# Designing an antibody against a Ramlibacter Hpt domain-containing protein

The target is an Hpt domain-containing protein from Ramlibacter: MTQLPPVVPGLDIERGLRQCGGRTPLYQALLRLYLQHSGGFGAELRGALARGDRAAAARMAHTLKGSSAQVGATRIEQLAAELESALRGQARVDDTLAQLAQLEPALSALLAALAPHLAPD

The starting antibody Fv, numbered sequentially along each chain, is: VH: QVQLVQSGAEVKKPGASVKLSCKASGYTFTDYFMHWVRQAPGQSLEWLGWILPRDGITQYSQKFQDRVTITRDTSARTSYMELSSLRSGDTAVYFCARGLHYFDLIGLAYWGKGTLVTVSS VL: DIQMTQSPDSLAVSLGERATINCKSSQSLYDESYGIYNLAWYQQKPGQPPKVLIYWGSNRASGVPDRFSASGSGTDFTLTISSLQAADVAVYYCHQGTLFSSTFGQGTKVEIK

Backbone model:
């Protein structure tokens, strides 16, 4: 059984656990789901923008915002919220790609910090 | 292409148990909450609980927690719901349902056709 | 546990006219983390499972016609059908859901007057 460390950079574990009612196995399950589904965000969002599907891109940013909030990934939550707002507004594609370029390294760093602690038993 | 195929109708006597199945296809079964929801004739929908299939973690409705058990077989891509100590008030159509995206606990976008369970003496 | 109360229980509206369905929760449904309301609306026709119309308070699901809209805040929510069509005859449910509980309203039956 994988054990969470007291600190993971970019992750507010106390908040994430509290949002799970203090149920550590549930929090770990949500973190595994987050790790598994969030790594492809950048490529998927670029693909949506390349085909002109701004609504799909906005939904992807919304999903990342919500899942990040749930697990306590507060910086990714904030960056995804800003990206969602731009995509639902009138921001140019180049500006949203620049926002994505800020988000991607932060997300990659978080997932890399998280992965060693969630390996299957 | 997401499909949820449910087991056939059941007729049970009071005091018995019933175990229903919901076979999933068209998506990664392990990664989405599976909900069980029932509807008595002419009545509203009642949530029974959810399972997160990768880890087998469940949450049950407070009303049903003493009588409901939700399980899964990941190799068969199937969720099961068992309701024990049946009474006539348990006569209902029982649905399995999935949200639109992973982490979604609201907005159940995919539903099985339902399984009628009739409890009569 | 959060209670969900719909009004009216039934509603008769002439074709092309506006239908309004209200839903009240026993406590706020606002999720500060997501910036949304944990509320959905469903349509159900006889012999069918529910079909999601609106999720996260006001987001229309794919393929749902523009005549369906939802609004509200705090504890008070509204589903509106701006111009009722024959295909809209159904029962409508509001729904709240969290990791810990999930509650449907008692339903509102919409009929043609």
């Amino acid at each position: 059984m994988t054990q969470l460390p007291p600190v993971v950079p970019g992750l507010d574990i106390e908040r994430g656990l509290r949002q799970c009612g203090g149920r550590t196995p549930l929090y770990q399950a949500l973190l595994r789901l987050y790790l598994q589904h969030s790594g492809g965000f950048g490529a998927e969002l670029r693909g949506a923008l390349a085909r002109g599907d701004r609504a799909a891109a906005a939904r992807m940013a919304h999903t990342l915002k919500g899942s990040s909030a749930q697990v306590g990934a507060t910086r990714i939550e904030q960056l995804a919220a800003e990206l969602e707002s731009a995509l639902r507004g009138q921001a140019r594609v180049d500006d949203t790609l620049a926002q994505l370029a800020q988000l991607e390294p932060a997300l990659s760093a978080l997932l890399a910090a998280l992965a060693p602690h969630l390996a299957p038993d | 292409q997401v499909q949820l195929v449910q087991s056939g109708a059941e007729v049970k006597k009071p005091g018995a148990s019933v175990k229903l199945s919901c076979k999933a296809s068209g998506y990664t079964f392990t990664d989405y909450f599976m909900h069980w929801v029932r509807q008595a004739p002419g009545q509203s929908l009642e949530w029974l609980g959810w399972i997160l299939p990768r880890d087998g973690i469940t949450q049950y409705s407070q009303k049903f927690q003493d009588r409901v058990t939700i399980t899964r077989d990941t190799s068969a891509r199937t969720s099961y719901m068992e309701l024990s100590s049946l009474r006539s008030g348990d006569t209902a159509v029982y649905f399995c349902a999935r949200g639109l995206h992973y982490f979604d606990l609201i907005g159940l976008a995919y539903w099985g056709k339902g399984t009628l369970v009739t409890v009569s003496s | 546990d959060i209670q969900m109360t719909q009004s009216p229980d039934s509603l008769a509206v002439s074709l092309g006219e506006r239908a309004t369905i209200n839903c009240k929760s026993s406590q706020s449904l606002y999720d500060e983390s997501y910036g949304i309301y944990n509320l959905a609306w469903y349509q159900q026709k006889p012999g069918q499972p529910p079909k999601v119309l609106i999720y996260w308070g006001s987001n229309r699901a794919s393929g749902v016609p523009d005549r369906f809209s939802a609004s509200g805040s705090g504890t008070d929510f509204t589903l509106t059908i701006s111009s009722l069509q024959a295909a809209d005859v159904a029962v409508y449910y509001c729904h709240q859901g969290t990791l810990f509980s999930s509650t449907f309203g008692q339903g509102t039956k919409v009929e043609i007057k």

All structures and binding outcomes here come from computation, and none has been measured.

## CDR-H2 and the other loops

What happens when the starting design, our first parent, takes heavy L52→F in CDR-H2 and heavy Y102→K in CDR-H3? It is predicted to bind far more weakly. In the parent, heavy L52 rests on target L33, and heavy Y102 on target H37 and T63. The variant cannot be placed reliably, so its contacts are unknown. Crowding by phenylalanine or the exchange of a ring for a charge could be responsible.

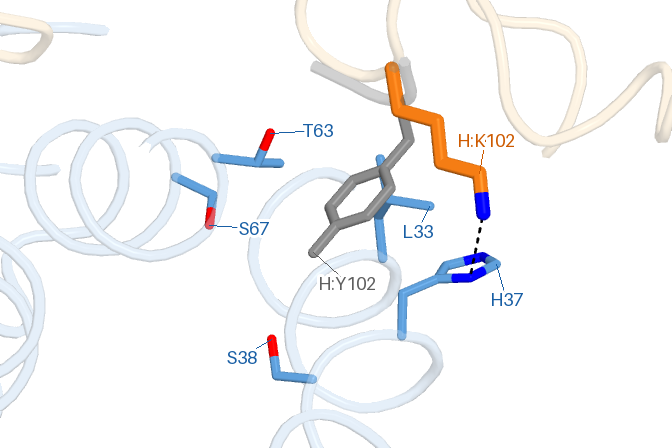
Heavy Y102→K near target L33, H37, S38, T63 and S67, with the old side chain gray, the new one orange and target residues blue. The close-ups each come from a single predicted structure, whose polar contacts are dashed; the text follows the consensus of the predictions, so the two can differ.

How does the parent respond to heavy I57→T in CDR-H2 with light S33→N in CDR-L1? The pair is expected to reduce affinity. Asparagine reaches further than serine and hydrogen-bonds to target R15 and Q19. Threonine, however, gives up isoleucine's nonpolar fit against target P25 and L26, and the salt bridge from heavy D55 to target R32 disappears. These losses plausibly outweigh the new bonds.

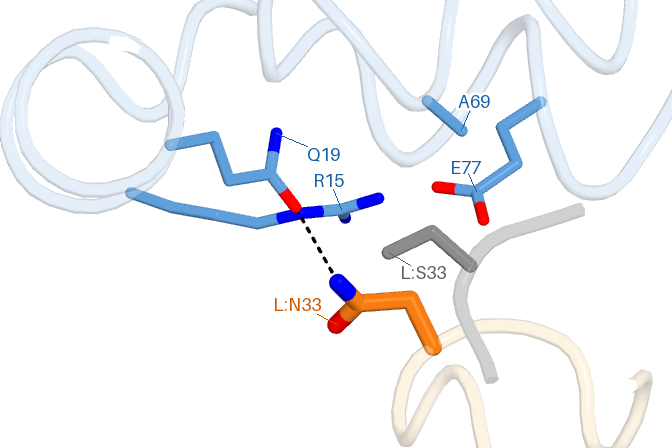
Light S33→N beside target R15, Q19, A69 and E77.

## CDR-L1, CDR-H1 and their surroundings

What follows from light Y34→F in CDR-L1 and light Y55→V in the framework? Predicted affinity stays about the same, and the parent is kept. Light Y34 lies against target G66, A69 and Q70. Phenylalanine holds on to G66 and makes a backbone hydrogen bond to target K65, so the hydroxyl seems dispensable. Light Y55 only grazes target R59, leaving little for valine to lose.

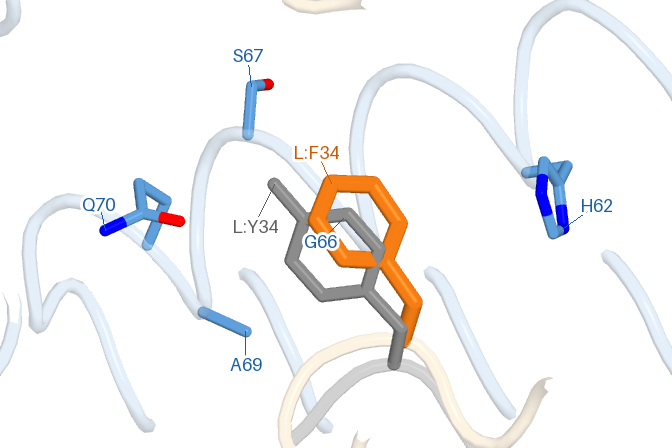
Light Y34→F with target H62, G66, S67, A69 and Q70.

Does a charge reversal, heavy D31→R in CDR-H1, change anything alongside light L99→M in CDR-L3? Little change in affinity is expected. Aspartate hydrogen-bonds to target Q36 and H37, while arginine leans on both and bonds to H37 through its backbone. Methionine trades leucine's contact with target C20 for target L26. Heavy position 31 apparently does not need its negative charge.

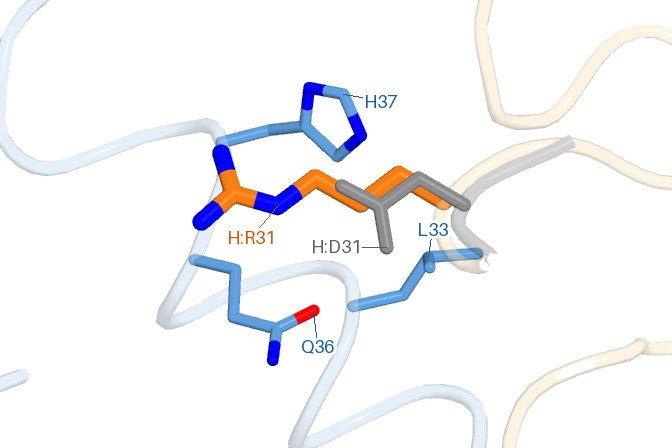
Heavy D31→R next to target L33, Q36 and H37.

And heavy D31→V, combined with light I36→H in CDR-L1? This design is predicted to bind more tightly and becomes the parent. Valine keeps contact with target L33 and H37 but loses aspartate's hydrogen bonds. Light I36 hardly reaches target H62, whereas histidine both presses against it and hydrogen-bonds to it, and light Y34 now meets H62 too. A polar ring plausibly suits that histidine, though this step cannot separate the edits.

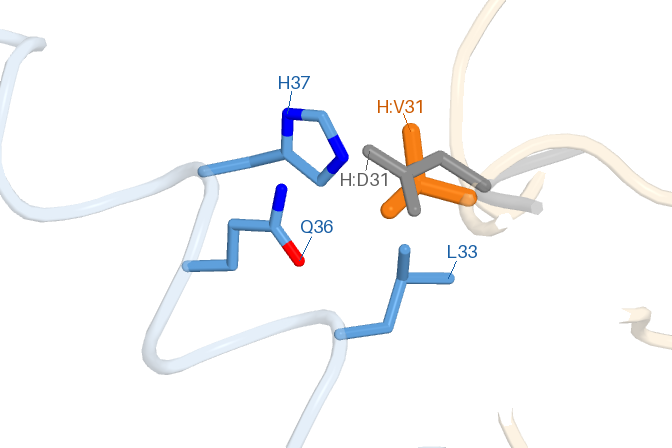
Heavy D31→V among target L33, Q36 and H37.

What do light S33→P and, in CDR-L3, light F100→I do to this parent? They are expected to reduce affinity sharply. Proline touches target R15 and Q19, but isoleucine loses phenylalanine's hold on target C20 and G21. Light Y34 also parts from target H62 and K65. Proline may bend CDR-L1 unfavorably, isoleucine may be too short, or both.

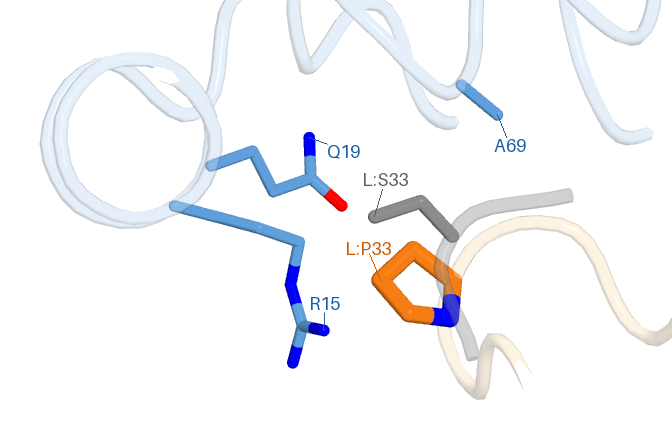
Light S33→P near target R15, Q19 and A69, with the old binder laid onto the new pose.

## The aromatic side chains

How does the design fare with heavy Y102→T and, in CDR-L2, light W56→T? It is predicted to bind more weakly. The heavy-chain threonine stays against target H37 and even hydrogen-bonds to it. The light-chain threonine loses tryptophan's contact with target H62, and light H36 loses its hydrogen bond there. The cost may lie in uncovering H62.

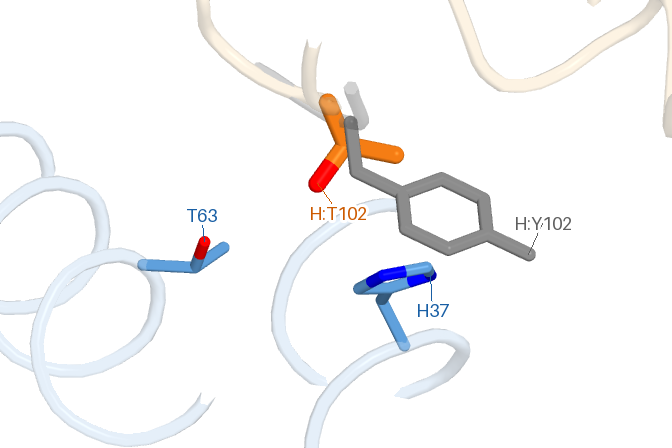
Heavy Y102→T beside target H37 and T63.

What about heavy Y102→F together with heavy F33→L in CDR-H1? Affinity is expected to fall. Phenylalanine meets target H37 just as tyrosine does, and leucine gives up only a faint contact with target L30. These direct changes explain little. Heavy F103 does lose target Y34, so the edits may disturb how CDR-H3 sits.

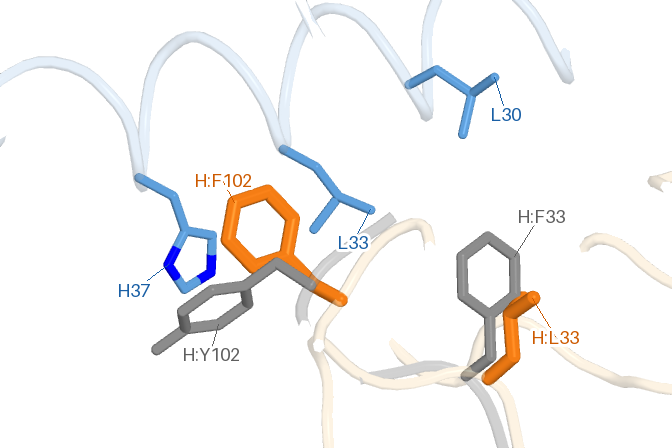
Heavy Y102→F and heavy F33→L with target L30, L33 and H37.

Suppose this step restores aspartate with heavy V31→D and adds light Y34→F: what then? Predicted affinity is essentially unchanged, so the parent stays. Aspartate regains a hydrogen bond to target H37. Phenylalanine lies on target G66, with backbone bonds to target H62 and K65. Since valine can be removed here at no evident cost, light H36 is the likelier source of the earlier gain.

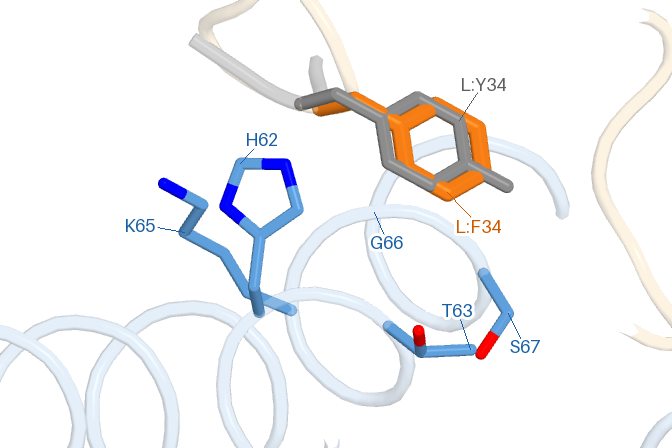
Light Y34→F against target H62, T63, K65, G66 and S67.

What is the effect of light Y34→R with light F100→W? The variant is predicted to bind about as tightly as the parent and is set aside. Arginine still covers target G66, bonds to target H62 through its backbone and hydrogen-bonds to target Q70. Tryptophan keeps target C20 and exchanges G21 for L26. Large side chains seem able to substitute at both positions.

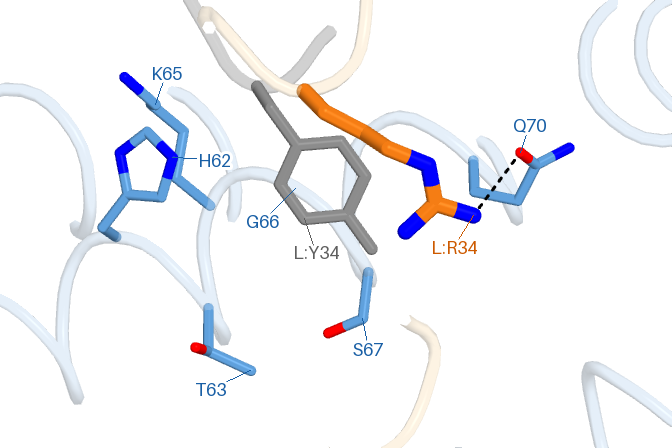
Light Y34→R with target H62, T63, K65, G66, S67 and Q70.

Where do heavy T58→I in CDR-H2 and light Y34→G lead? Together they are expected to reduce affinity. Heavy position 58 bonds to target R23 through its backbone, which isoleucine preserves. Glycine leaves target G66 uncovered, and light H36 loses target H62. A glycine in a target helix offers a flat spot for a large side chain, so removing the ring is the likelier cause.

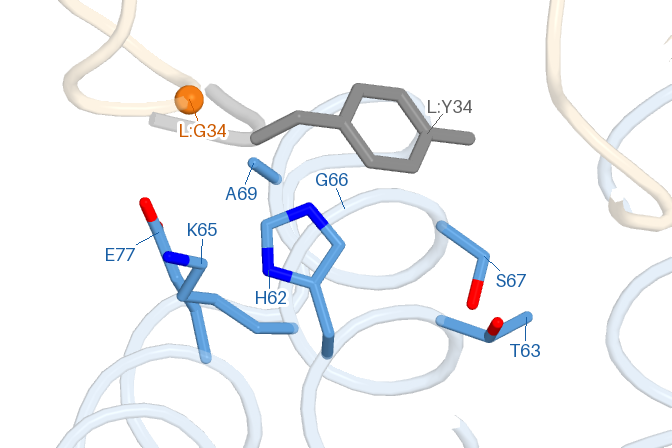
Light Y34→G near target H62, T63, K65, G66, S67, A69 and E77.

## CDR-H3 and its partner loops

What comes of heavy F103→M in CDR-H3 paired with light S33→N? The combination is expected to enhance affinity, and both edits pass into the new parent. Methionine keeps phenylalanine's contacts with target L30, L33, Y34, S67 and V71 and adds Q70. Its flexibility may suit this largely nonpolar patch. Next door, heavy Y102 gains a hydrogen bond to target S67.

Where light S33 only brushes the surface, asparagine bonds to target R15 and Q19 and touches A69. It made those bonds in the weaker heavy I57→T design too, so they do not guarantee a gain, and the credit here cannot be divided.

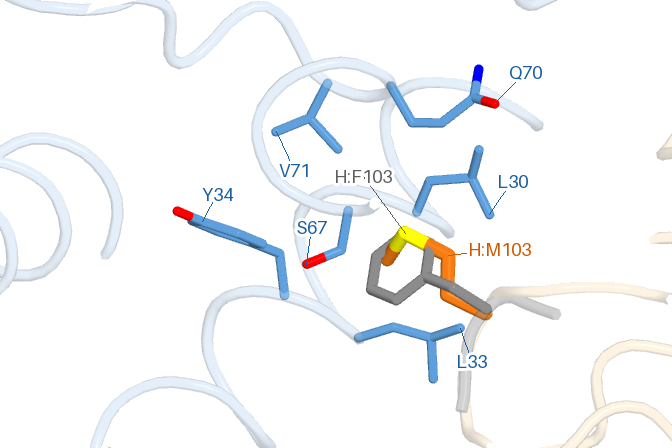
Heavy F103→M among target L30, L33, Y34, S67, Q70 and V71.

What if neighboring residues swap places, through light N33→Y and light Y34→N? Much weaker binding is predicted. Tyrosine touches target R15 and Q19 without asparagine's hydrogen bonds. The displaced asparagine merely skims target K65, G66 and A69, and light H36 no longer presses against target H62. The loop has the same composition, but each side chain now seems mismatched to its site.

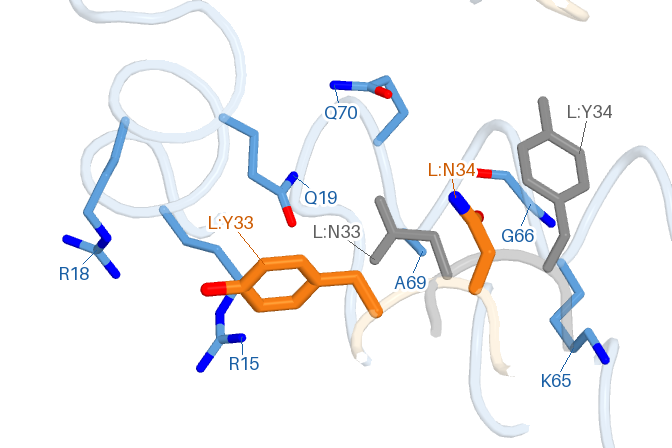
Light N33→Y and light Y34→N with target R15, R18, Q19, K65, G66, A69 and Q70.

How do heavy Y102→P and light Y34→V compare with the parent? They are expected to reduce affinity. Valine retains the light-chain tyrosine's contacts with target H62, K65 and G66, albeit with less bulk. Heavy Y102 in this parent spans target L33, H37, T63 and S67 and hydrogen-bonds to S38 and S67. Proline keeps only H37, the more visible loss.

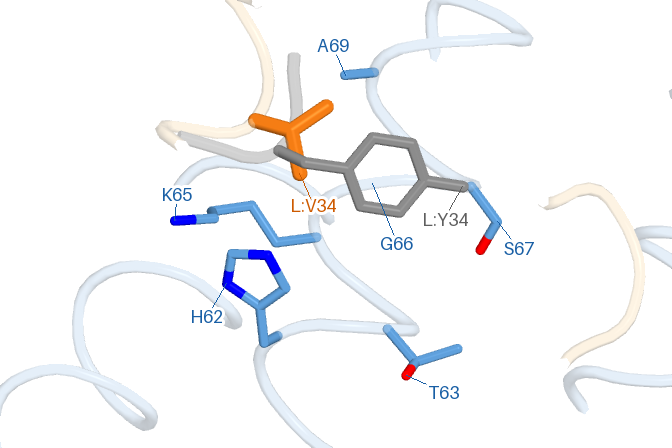
Light Y34→V beside target H62, T63, K65, G66, S67 and A69.

What do heavy R54→K and heavy T58→Y, both in CDR-H2, bring? No real shift in affinity is predicted, and the parent remains. Heavy R54 forms a salt bridge with target D121 but sits close to the like-charged target R32. Lysine leaves both, so attraction and repulsion may cancel. Tyrosine preserves the backbone bond to target R23.

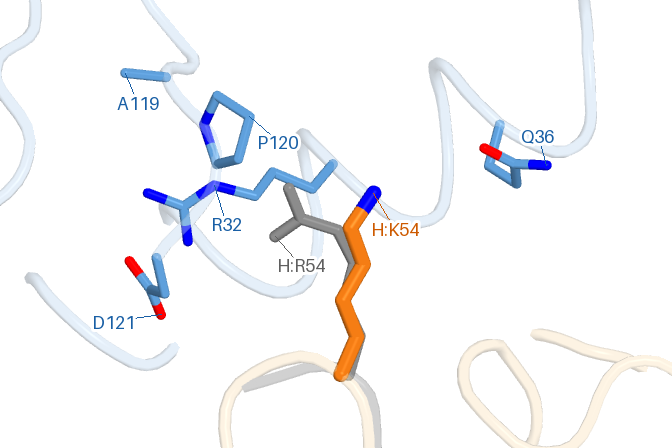
Heavy R54→K near target R32, Q36, A119, P120 and D121.

And heavy Y102→L with light W56→N? The design is predicted to bind more weakly. Leucine retains only target H37 and cannot make tyrosine's side-chain hydrogen bonds. Asparagine loses tryptophan's contacts with target R59 and H62, while heavy M103 slips from target Y34 and Q70. Losing either ring could account for the result.

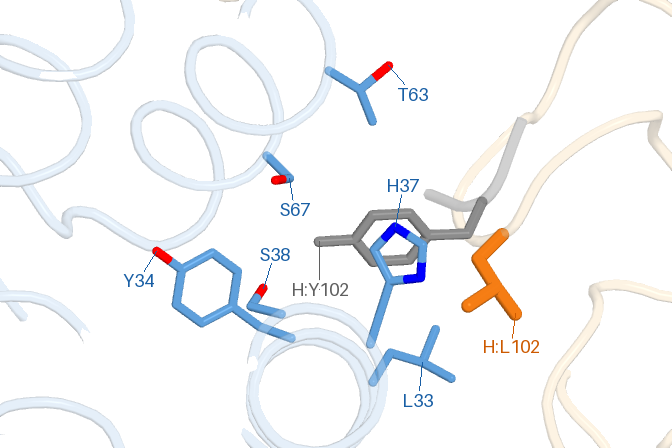
Heavy Y102→L with target L33, Y34, H37, S38, T63 and S67.

## What the target asks of a binder

The best design carries heavy D31→V, heavy F103→M, light S33→N and light I36→H. It has a confidently modelled interface and is predicted to bind more tightly than the start.

Its sequence is: VH: QVQLVQSGAEVKKPGASVKLSCKASGYTFTVYFMHWVRQAPGQSLEWLGWILPRDGITQYSQKFQDRVTITRDTSARTSYMELSSLRSGDTAVYFCARGLHYMDLIGLAYWGKGTLVTVSS VL: DIQMTQSPDSLAVSLGERATINCKSSQSLYDENYGHYNLAWYQQKPGQPPKVLIYWGSNRASGVPDRFSASGSGTDFTLTISSLQAADVAVYYCHQGTLFSSTFGQGTKVEIK

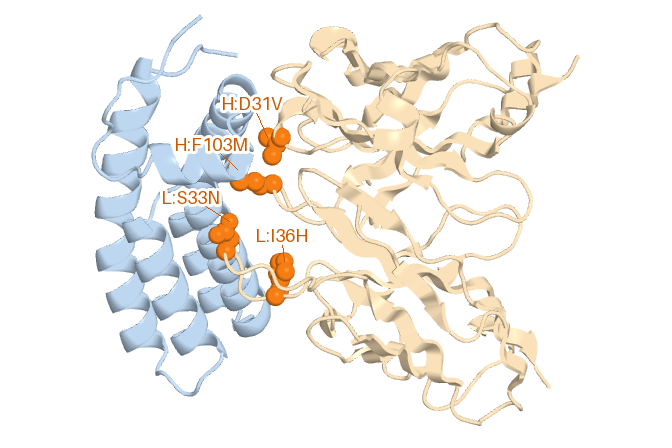
The whole final complex, with the target pale blue, the binder pale orange and side chains that differ from the start as orange spheres.

In CDR-H3, the predictions favor a nonpolar side chain such as methionine at heavy 103, against target L30, L33, Y34 and V71. Beside it they favor tyrosine at heavy 102, reaching target H37, S38 and S67. Every replacement of that tyrosine accompanies weaker predicted binding, though always with a second edit.

On the light chain, they favor histidine at 36 and tryptophan at 56 around target H62, and asparagine at 33 for target R15 and Q19. Light 34 appears to need a large side chain over target G66, whether tyrosine, phenylalanine or arginine. Light 100 appears to prefer an aromatic ring near target C20.

In CDR-H2, they favor keeping heavy L52 and I57 on the target's nonpolar surface and heavy D55 paired with target R32. Heavy 31, 54 and 58 look more tolerant.

The changes to avoid, all judged from paired edits, are proline or tyrosine at light 33, small residues at light 34 or 56, isoleucine at light 100, and shrinking heavy F33. A new hydrogen bond does not appear to compensate when broad contact is lost elsewhere.